The target is a nucleotide pyrophosphohydrolase from Candidatus Thermoplasmatota: MRISEAQRLIREMYFQRDRARGLLGTYLWFIEEVGELAEAMREGEGMEEEFADVLAWLLSLANLVGVDVEGAFLSKYYDKAPGRS

The starting binder is a nanobody: QVQLVESGGGLVQPGGSLRLSCAASGFTVSKYVMAWFRQAPGKEREGVSWLGGYIGVTTYVDSVKDRFTISRHNANNTVYLQMNMLKPEDTAIYYCAATTRSFGYEEEEFYDYWGQGTQVTVSS

The two are predicted to dock like this:
């Protein structure tokens, strides 16, 4: 699955709830999940689920602000002059 | 081994206040998303308030915003719901629930642990 496909899936499932909660509330829940990941890493258990959840919250935030995460990542780290096509 | 016990429900007049308590055993409340759900007569159970375990982020359903406050006291492993300016529409059985899943925390199906419920009745 590509990052853009995952981002579209999260939008389809959660965008309305995220918009109703608002950007600040969604950001705070993302930070909550980052803390849960840190705890999972310290305990050596449950990291896979927490990585998935951190990614899901990040994609929700990107949807709220209209950022294409895959495009942004490629542009910053592996850009192949997309403006020429 | 895990148990959630709600208390503090009762009969109150409109405009009044109640504080619900949810005493947890078998796990540490600060490691879970803690939530209050409610079920009014003839209605489906609905989420009311949620509290994140790590930084303590809170979310409320719009109908209770600015009237209800979720909080926790880690030393006694207890979660609270302070309910102010109560309305007849708040009449319901209130349930405490816990999950380790913060993404999708609104989804009732992700909650692993539930209390027995406590009745809140706001008489008109």
């Amino acid at each position: 699955m590509r990052i853009s496909e995952a981002q579209r899936l999260i939008r389809e499932m959660y965008f309305q709830r995220d918009r109703a909660r608002g950007l600040l509330g969604t950001y705070l829940w993302f930070i909550e999940e980052v803390g849960e990941l840190a705890e999972a890493m310290r305990e050596g258990e449950g990291m896979e689920e927490e990585f998935a959840d951190v990614l899901a919250w990040l994609l929700s935030l990107a949807n709220l602000v209209g950022v294409d995460v895959e495009g942004a990542f490629l542009s910053k780290y592996y850009d192949k002059a997309p403006g020429r096509s | 081994q895990v148990q959630l016990v709600e208390s503090g429900g009762g009969l109150v007049q409109p405009g009044g206040s109640l504080r619900l308590s949810c005493a947890a055993s078998g796990f540490t409340v600060s490691k879970y998303v803690m939530a209050w759900f409610r079920q009014a007569p003839g209605k489906e159970r609905e989420g009311v308030s949620w509290l994140g375990g790590y930084i303590g982020v809170t979310t409320y359903v719009d109908s209770v915003k600015d009237r209800f406050t979720i909080s926790r006291h880690n030393a006694n492993n207890t979660v609270y719901l302070q309910m102010n300016m109560l309305k007849p529409e708040d009449t319901a059985i209130y349930y405490c629930a816990a999950t380790t899943r913060s993404f999708g925390y609104e989804e009732e199906e992700f909650y692993d642990y539930w209390g027995q419920g406590t009745q809140v009745t706001v008489s008109s």

The site is helical, with acidic residues (Glu32, Glu36, Glu39, Asp53), hydrophobic ones (Tyr14, Leu28, Trp29, Ile31, Trp57) and basic ones (Arg17, Arg21). Numbering is sequential along each chain, with no antibody scheme.

All structures and binding effects here, however plausible, are computed and not measured. Each variant mutates the template, the best binder so far, and its mutations are carried forward only where stated.

## Variant 1

Methionine goes in place of Val33 (CDR1), and phenylalanine in place of Thr59 (CDR2). The valine packs against the target's Trp29, and the threonine hydrogen-bonds to it. What happens to predicted binding is that it falls sharply.

Both replacements touch Trp29, and Phe59 also reaches the target's Arg21, but the hydrogen bond is gone. Added bulk may be a poor substitute for it.

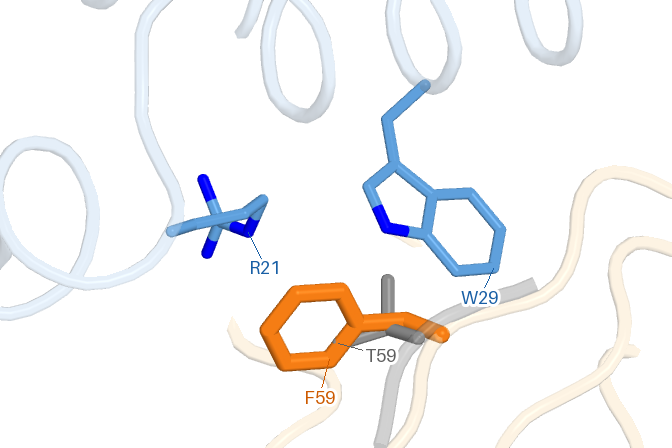
Phenylalanine (new, orange) in place of Thr59 (old, gray), with the target's Arg21 and Trp29 (blue). Throughout, dashed lines are the polar contacts of just the one model drawn; the text goes by what most predictions agree on, which may be fewer bonds.

## Variant 2

We put isoleucine in place of Val57 (CDR2) and glycine in place of Tyr105 (CDR3). Val57 touches the target's Leu28, Trp29 and Glu32; Tyr105 lies against its Arg21, Trp29 and Trp57, hydrogen-bonding to the first two. Computed binding comes out much weaker than for the template.

Ile57 loses Trp29, and Gly105 makes no lasting contact. Removing the tyrosine's ring and hydroxyl is probably the greater cost.

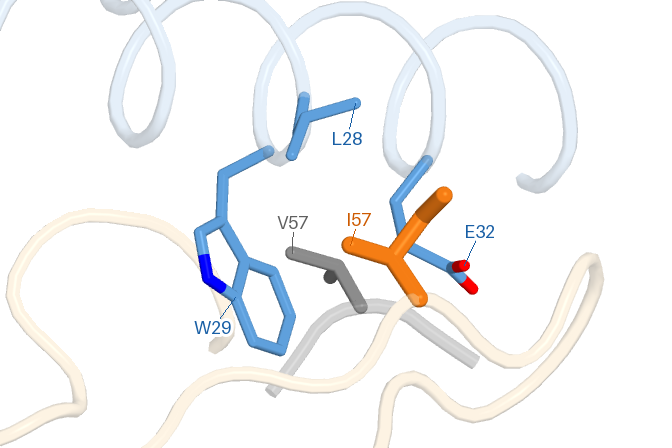
Isoleucine in place of Val57, with the target's Leu28, Trp29 and Glu32.

## Variant 3

In CDR2, arginine goes in place of Gly53 and isoleucine in place of Tyr54. Both old backbones hydrogen-bond to the target's Glu32, and the tyrosine rests on its Gly35. The binder likely ranks above the template.

Both backbone bonds survive. Arg53 adds salt bridges to the target's Glu36 and Glu39, while Ile54 covers Glu32, Gly35 and Glu36. Positive charge plausibly suits this acidic stretch, though either mutation could contribute. This becomes the template.

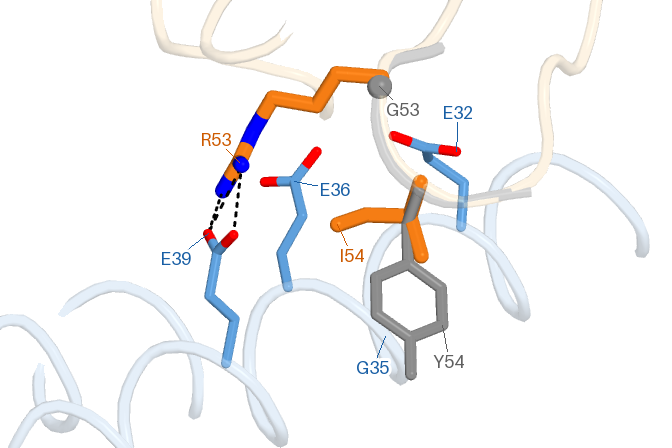
Arginine in place of Gly53 and isoleucine in place of Tyr54, with the target's Glu32, Gly35, Glu36 and Glu39.

## Variant 4

Next comes phenylalanine in place of Val57, beside the target's Leu28 and Trp29, and aspartate in place of Phe103 (CDR3), which contacts the target's Ile10, Tyr14, Asp53, Ala56 and Trp57. Once evaluated, this binder is predicted to bind far more weakly.

Phe57 shifts to the target's Leu28 and Ile31. Asp103 gives up the hydrophobic contacts and sits near the target's Glu33 and Asp53, which probably repel it.

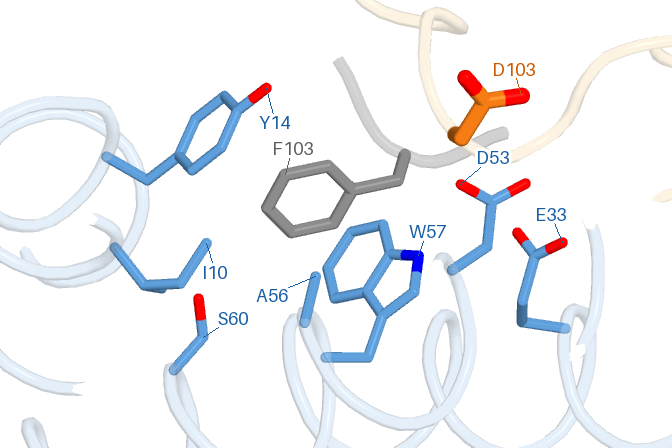
Aspartate in place of Phe103, with the target's Tyr14, Glu33, Asp53 and Trp57.

## Variant 5

Glycine goes in place of Leu51 and valine in place of Gly52. These CDR2 residues only graze the target's Trp29, and Gly52 also its Glu32. What happens to modelled binding is a steep drop.

Val52 packs against both, but the binder's Val57 loses both, and Gly51 has no stable contact. The valine may crowd its neighbour, or the leucine may have supported the loop.

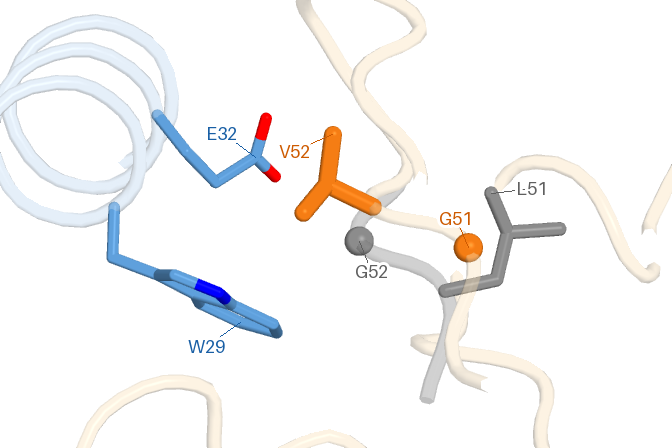
Glycine in place of Leu51 and valine in place of Gly52, with the target's Trp29 and Glu32.

## Variant 6

We try serine in place of Gly52, near the target's Trp29 and Glu32, and valine in place of Phe103, in the pocket around the target's Tyr14 and Trp57. Predicted binding comes out stronger than for the template.

Ser52 packs on Trp29 and Glu32 and hydrogen-bonds to the glutamate. Val103 keeps the target's Tyr14, Asp53 and Trp57 but loses Ile10 and Ala56. The new hydrogen bond may explain the gain, though the mutations are not separated. Both join the template.

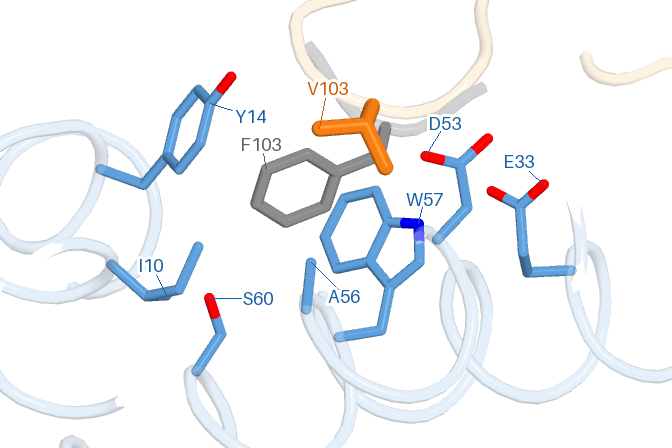
Valine in place of Phe103, with the target's Ile10, Tyr14, Asp53, Ala56 and Trp57.

## Variant 7

Alanine goes in place of Val33, which touches the target's Trp29, and arginine in place of Ile54, which covers its Glu32, Gly35 and Glu36. The binder likely ranks far below the template.

No reliable pose emerges, so contacts cannot explain this. Both mutations remove branched side chains that may help seat the binder.

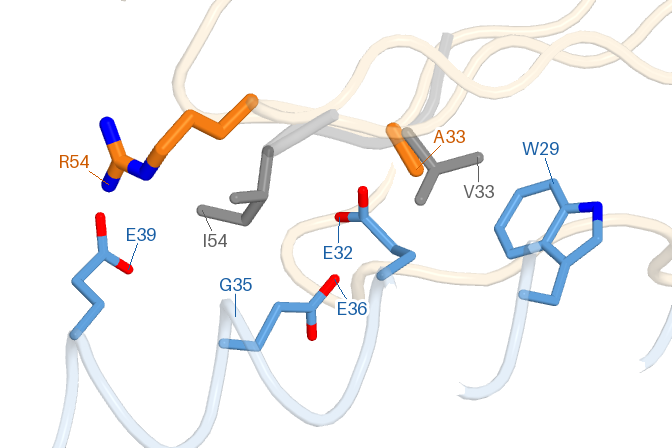
Alanine in place of Val33 and arginine in place of Ile54, overlaid on the template's pose near the target's Trp29 and Glu36.

## Variant 8

Here isoleucine is in place of Val33, against the target's Trp29, and leucine in place of Arg53, which pairs with its Glu36 and Glu39. On evaluation, this binder is expected to bind much more weakly.

Ile33 still touches Trp29, and Leu53 still touches Glu36. Leucine cannot form salt bridges, however, and their loss is the likelier cause.

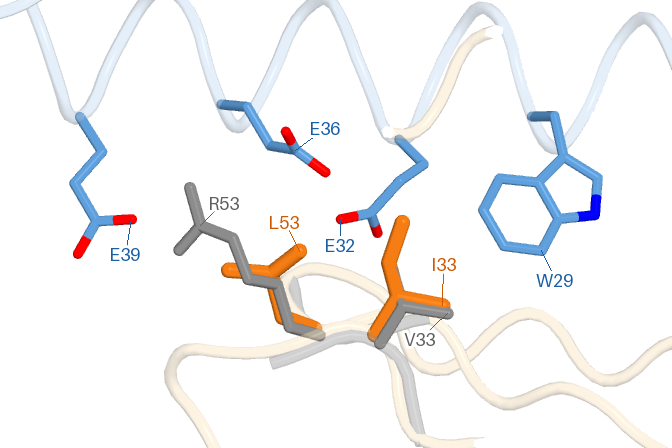
Isoleucine in place of Val33 and leucine in place of Arg53, with the target's Trp29, Glu36 and Glu39.

## Variant 9

Methionine goes in place of Val57, on the target's Leu28 and Trp29, and tryptophan in place of Gly104 (CDR3), which brushes its Tyr14 and Arg17. What happens to computed binding is that it declines steeply.

Met57 keeps the same partners. Trp104 meets the target's Met13 and Tyr14, but the binder's Val103 loses Tyr14 and its Lys31 loses a salt bridge to the target's Glu39. The large ring may displace the loop.

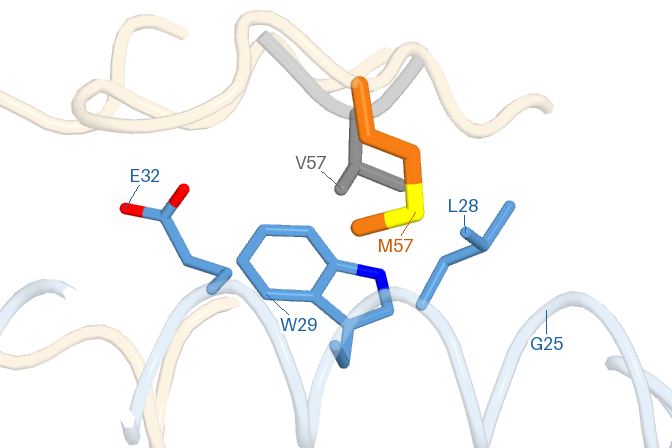
Methionine in place of Val57, with the target's Leu28 and Trp29.

## Variant 10

In CDR3, we put glycine in place of Ser102 and threonine in place of Glu106. The serine touches the target's Trp29 and hydrogen-bonds to Glu36; the glutamate touches the target's Arg17 and pairs with Arg21. Modelled binding comes out far weaker than for the template.

Both replacements hardly reach the target. Losing a hydrogen bond and a salt bridge together probably accounts for the drop.

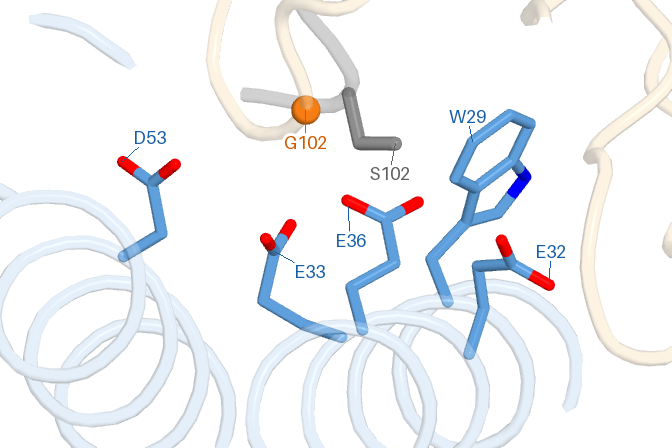
Glycine in place of Ser102, with the target's Trp29, Glu33 and Glu36.

## Variant 11

Glycine goes in place of both Arg53, partner of the target's Glu36 and Glu39, and Tyr105, which lies against its Arg21, Trp29 and Trp57. The binder likely ranks well below the template.

Its placement is uncertain. Presumably it suffers from losing a major side chain from each of two loops.

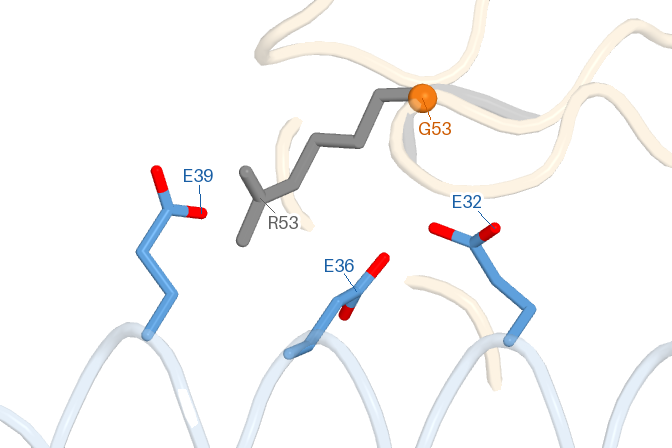
Glycine in place of Arg53, with the target's Glu32, Glu36 and Glu39.

## Variant 12

We try alanine in place of Gly104, near the target's Tyr14 and Arg17, and leucine in place of Glu106, which pairs with its Arg21. Evaluation predicts much weaker binding.

There is no dependable pose to interpret. Leucine cannot complement the arginine's charge, and the loop may need glycine's flexibility.

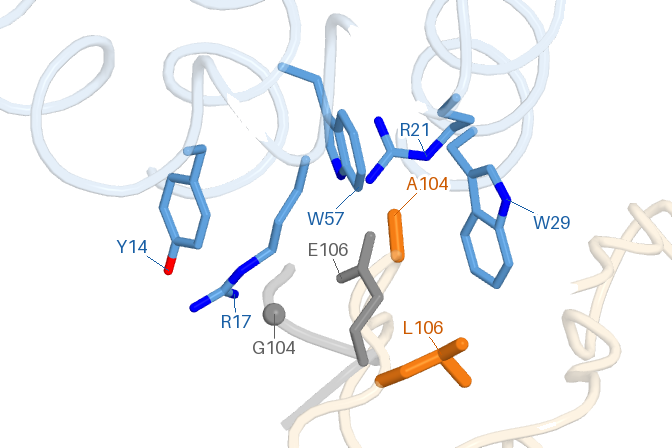
Alanine in place of Gly104 and leucine in place of Glu106, overlaid on the template's pose near the target's Arg17 and Arg21.

## Variant 13

Glycine goes in place of Ser52, which hydrogen-bonds to the target's Glu32, and of Tyr105, which spans its Arg21, Trp29 and Trp57. What happens to predicted binding is a large decrease.

Gly52 only skims the surface, and Gly105 holds no contact. Every variant lacking Tyr105 has fared poorly, suggesting an anchor, although a second mutation is always present.

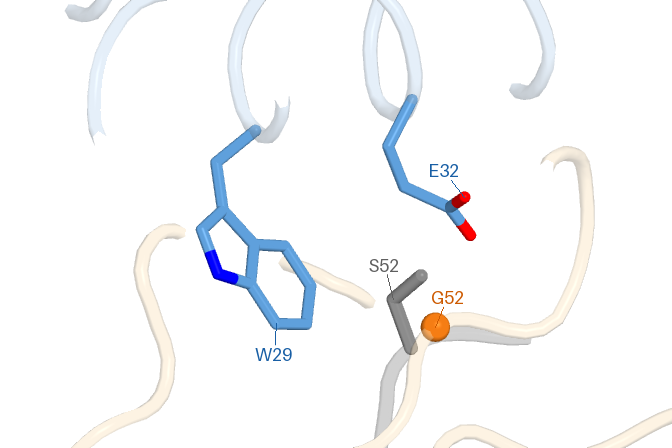
Glycine in place of Ser52, with the target's Trp29 and Glu32.

## Variant 14

Now glycine is in place of Ile55 (CDR2), which packs against the target's Ile31 and Glu32, and leucine in place of Glu107 (CDR3), which pairs with its Arg17. Computed binding comes out much weaker than for the template.

Gly55 retains only a backbone bond to Glu32. Leu107 touches the target's Tyr14 and Arg17 without a salt bridge, and the binder's Lys31 and Arg53 both lose the target's Glu39. Lost packing and lost charge pairs may both matter.

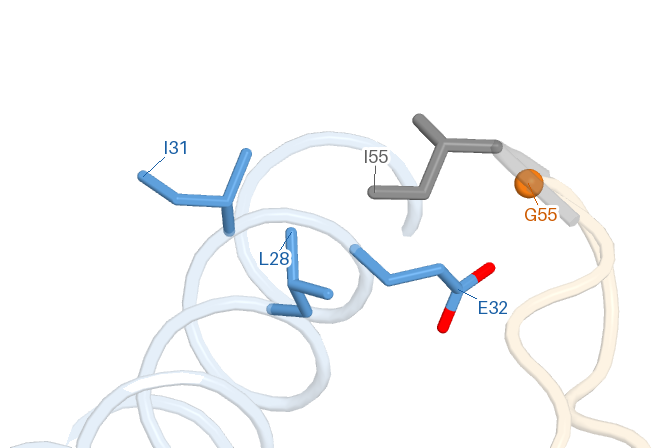
Glycine in place of Ile55, with the target's Leu28, Ile31 and Glu32.

## Variant 15

Leucine goes in place of Arg53, partner of the target's Glu36 and Glu39, and tyrosine in place of Val57, beside its Leu28 and Trp29. The binder likely ranks far beneath the template.

No trustworthy pose is found. The positive charge is again missing, and an aromatic ring may fit poorly at position 57.

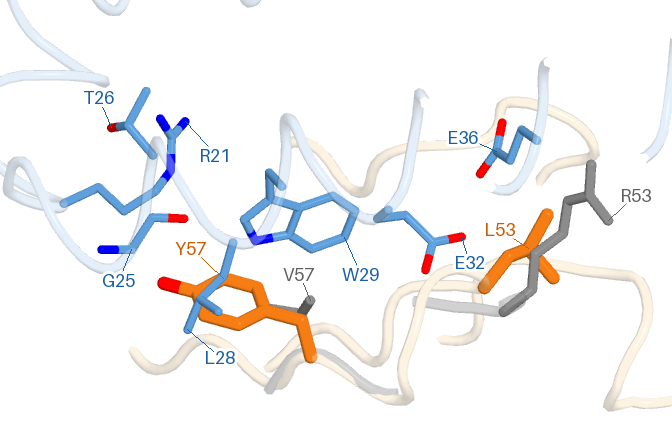
Leucine in place of Arg53 and tyrosine in place of Val57, overlaid on the template's pose near the target's Leu28, Trp29 and Glu36.

## Variant 16

We put valine in place of Ile55, on the target's Ile31 and Glu32, and isoleucine in place of Val57, on its Leu28 and Trp29. Once evaluated, this binder is predicted to bind more weakly.

Val55 keeps Ile31 and its backbone bond but no longer packs against Glu32, while Ile57 keeps both partners. The milder loss fits conservative changes, and suggests that even a methyl group's position matters here.

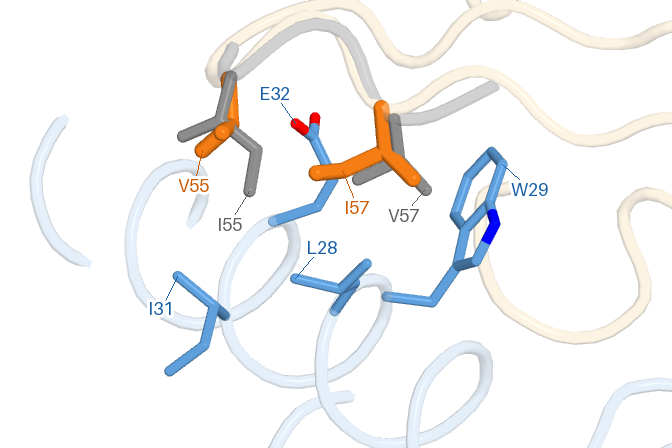
Valine in place of Ile55 and isoleucine in place of Val57, with the target's Leu28, Trp29, Ile31 and Glu32.

## Variant 17

Aspartate goes in place of both Ser52, hydrogen-bonded to the target's Glu32, and Glu107, paired with its Arg17. What happens to expected binding is that it drops sharply.

The pose is unresolved, so any reason is tentative. Asp52 would face a like charge, and the shorter Asp107 may not reach the arginine.

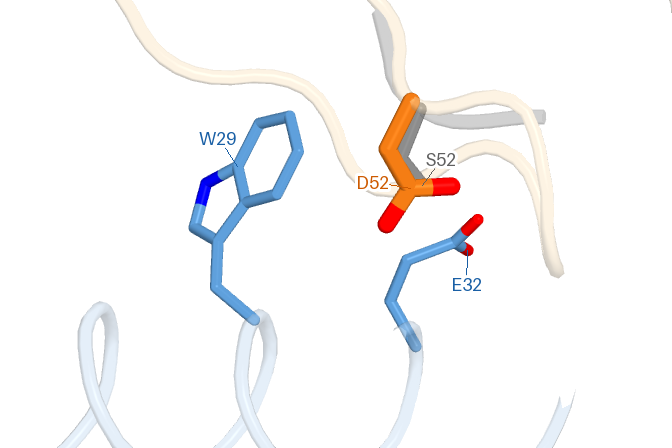
Aspartate in place of Ser52, overlaid on the template's pose near the target's Trp29 and Glu32.

## Variant 18

Serine goes in place of Ile54 and asparagine in place of Ile55. Together the isoleucines cover the target's Ile31, Glu32, Gly35 and Glu36, and both backbones bond to Glu32. Predicted binding comes out far weaker than for the template.

Ser54 hydrogen-bonds to Glu36 and Asn55 touches Glu32, but positions 52 to 55 all lose their hydrogen bonds to Glu32, and the binder's Arg53 finds other acidic partners. The isoleucines probably help hold the loop in register.

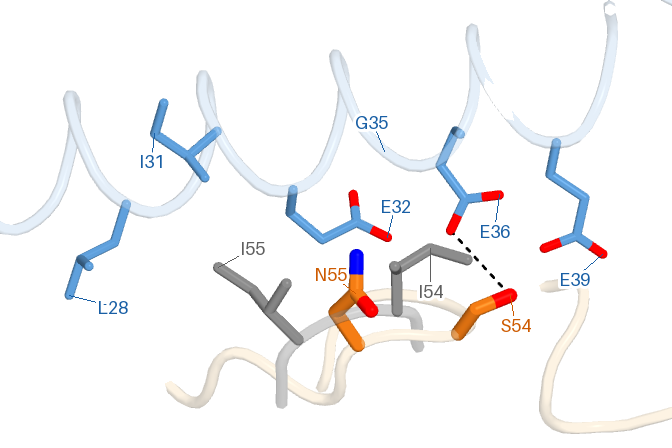
Serine in place of Ile54 and asparagine in place of Ile55, with the target's Ile31, Glu32, Gly35 and Glu36.

## What the target wants

The best design is variant 6, which carries Ser52, Arg53, Ile54 and Val103 and is predicted, with a confident interface, to bind far better than the start: QVQLVESGGGLVQPGGSLRLSCAASGFTVSKYVMAWFRQAPGKEREGVSWLSRIIGVTTYVDSVKDRFTISRHNANNTVYLQMNMLKPEDTAIYYCAATTRSVGYEEEEFYDYWGQGTQVTVSS

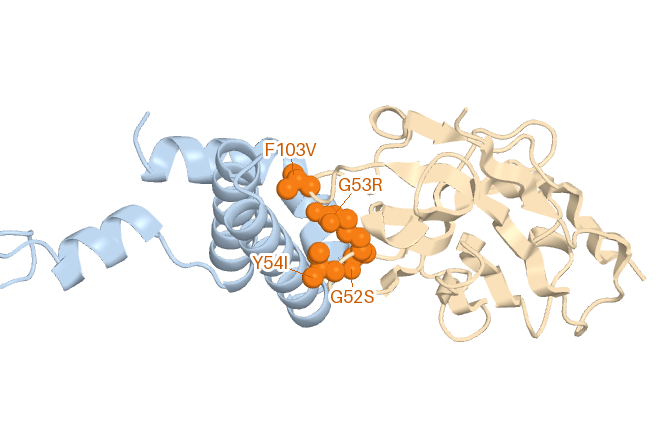
The final complex, target pale blue and binder pale orange, with side chains that differ from the start as orange spheres.

Because mutations come in pairs, preferences at single positions remain inferences. In CDR2, the predictions favor a loop gripping the target's Glu32 through a small hydroxyl at 52 and the backbone of 53 to 55. They favor arginine at 53 for the target's Glu36 and Glu39, with isoleucines at 54 and 55 against the helix. Around the target's Trp29, they favor compact valines at 33 and 57 and a hydrogen-bonding threonine at 59.

In CDR3, the predictions favor serine at 102, a modest hydrophobic side chain at 103, glycine at 104, tyrosine at 105, and glutamates at 106 and 107 facing the target's Arg21 and Arg17. They disfavor acids at 52 or 103, extra bulk at 57 or 104, small or polar residues at 54 and 55, and removal of Tyr105 or the salt bridges.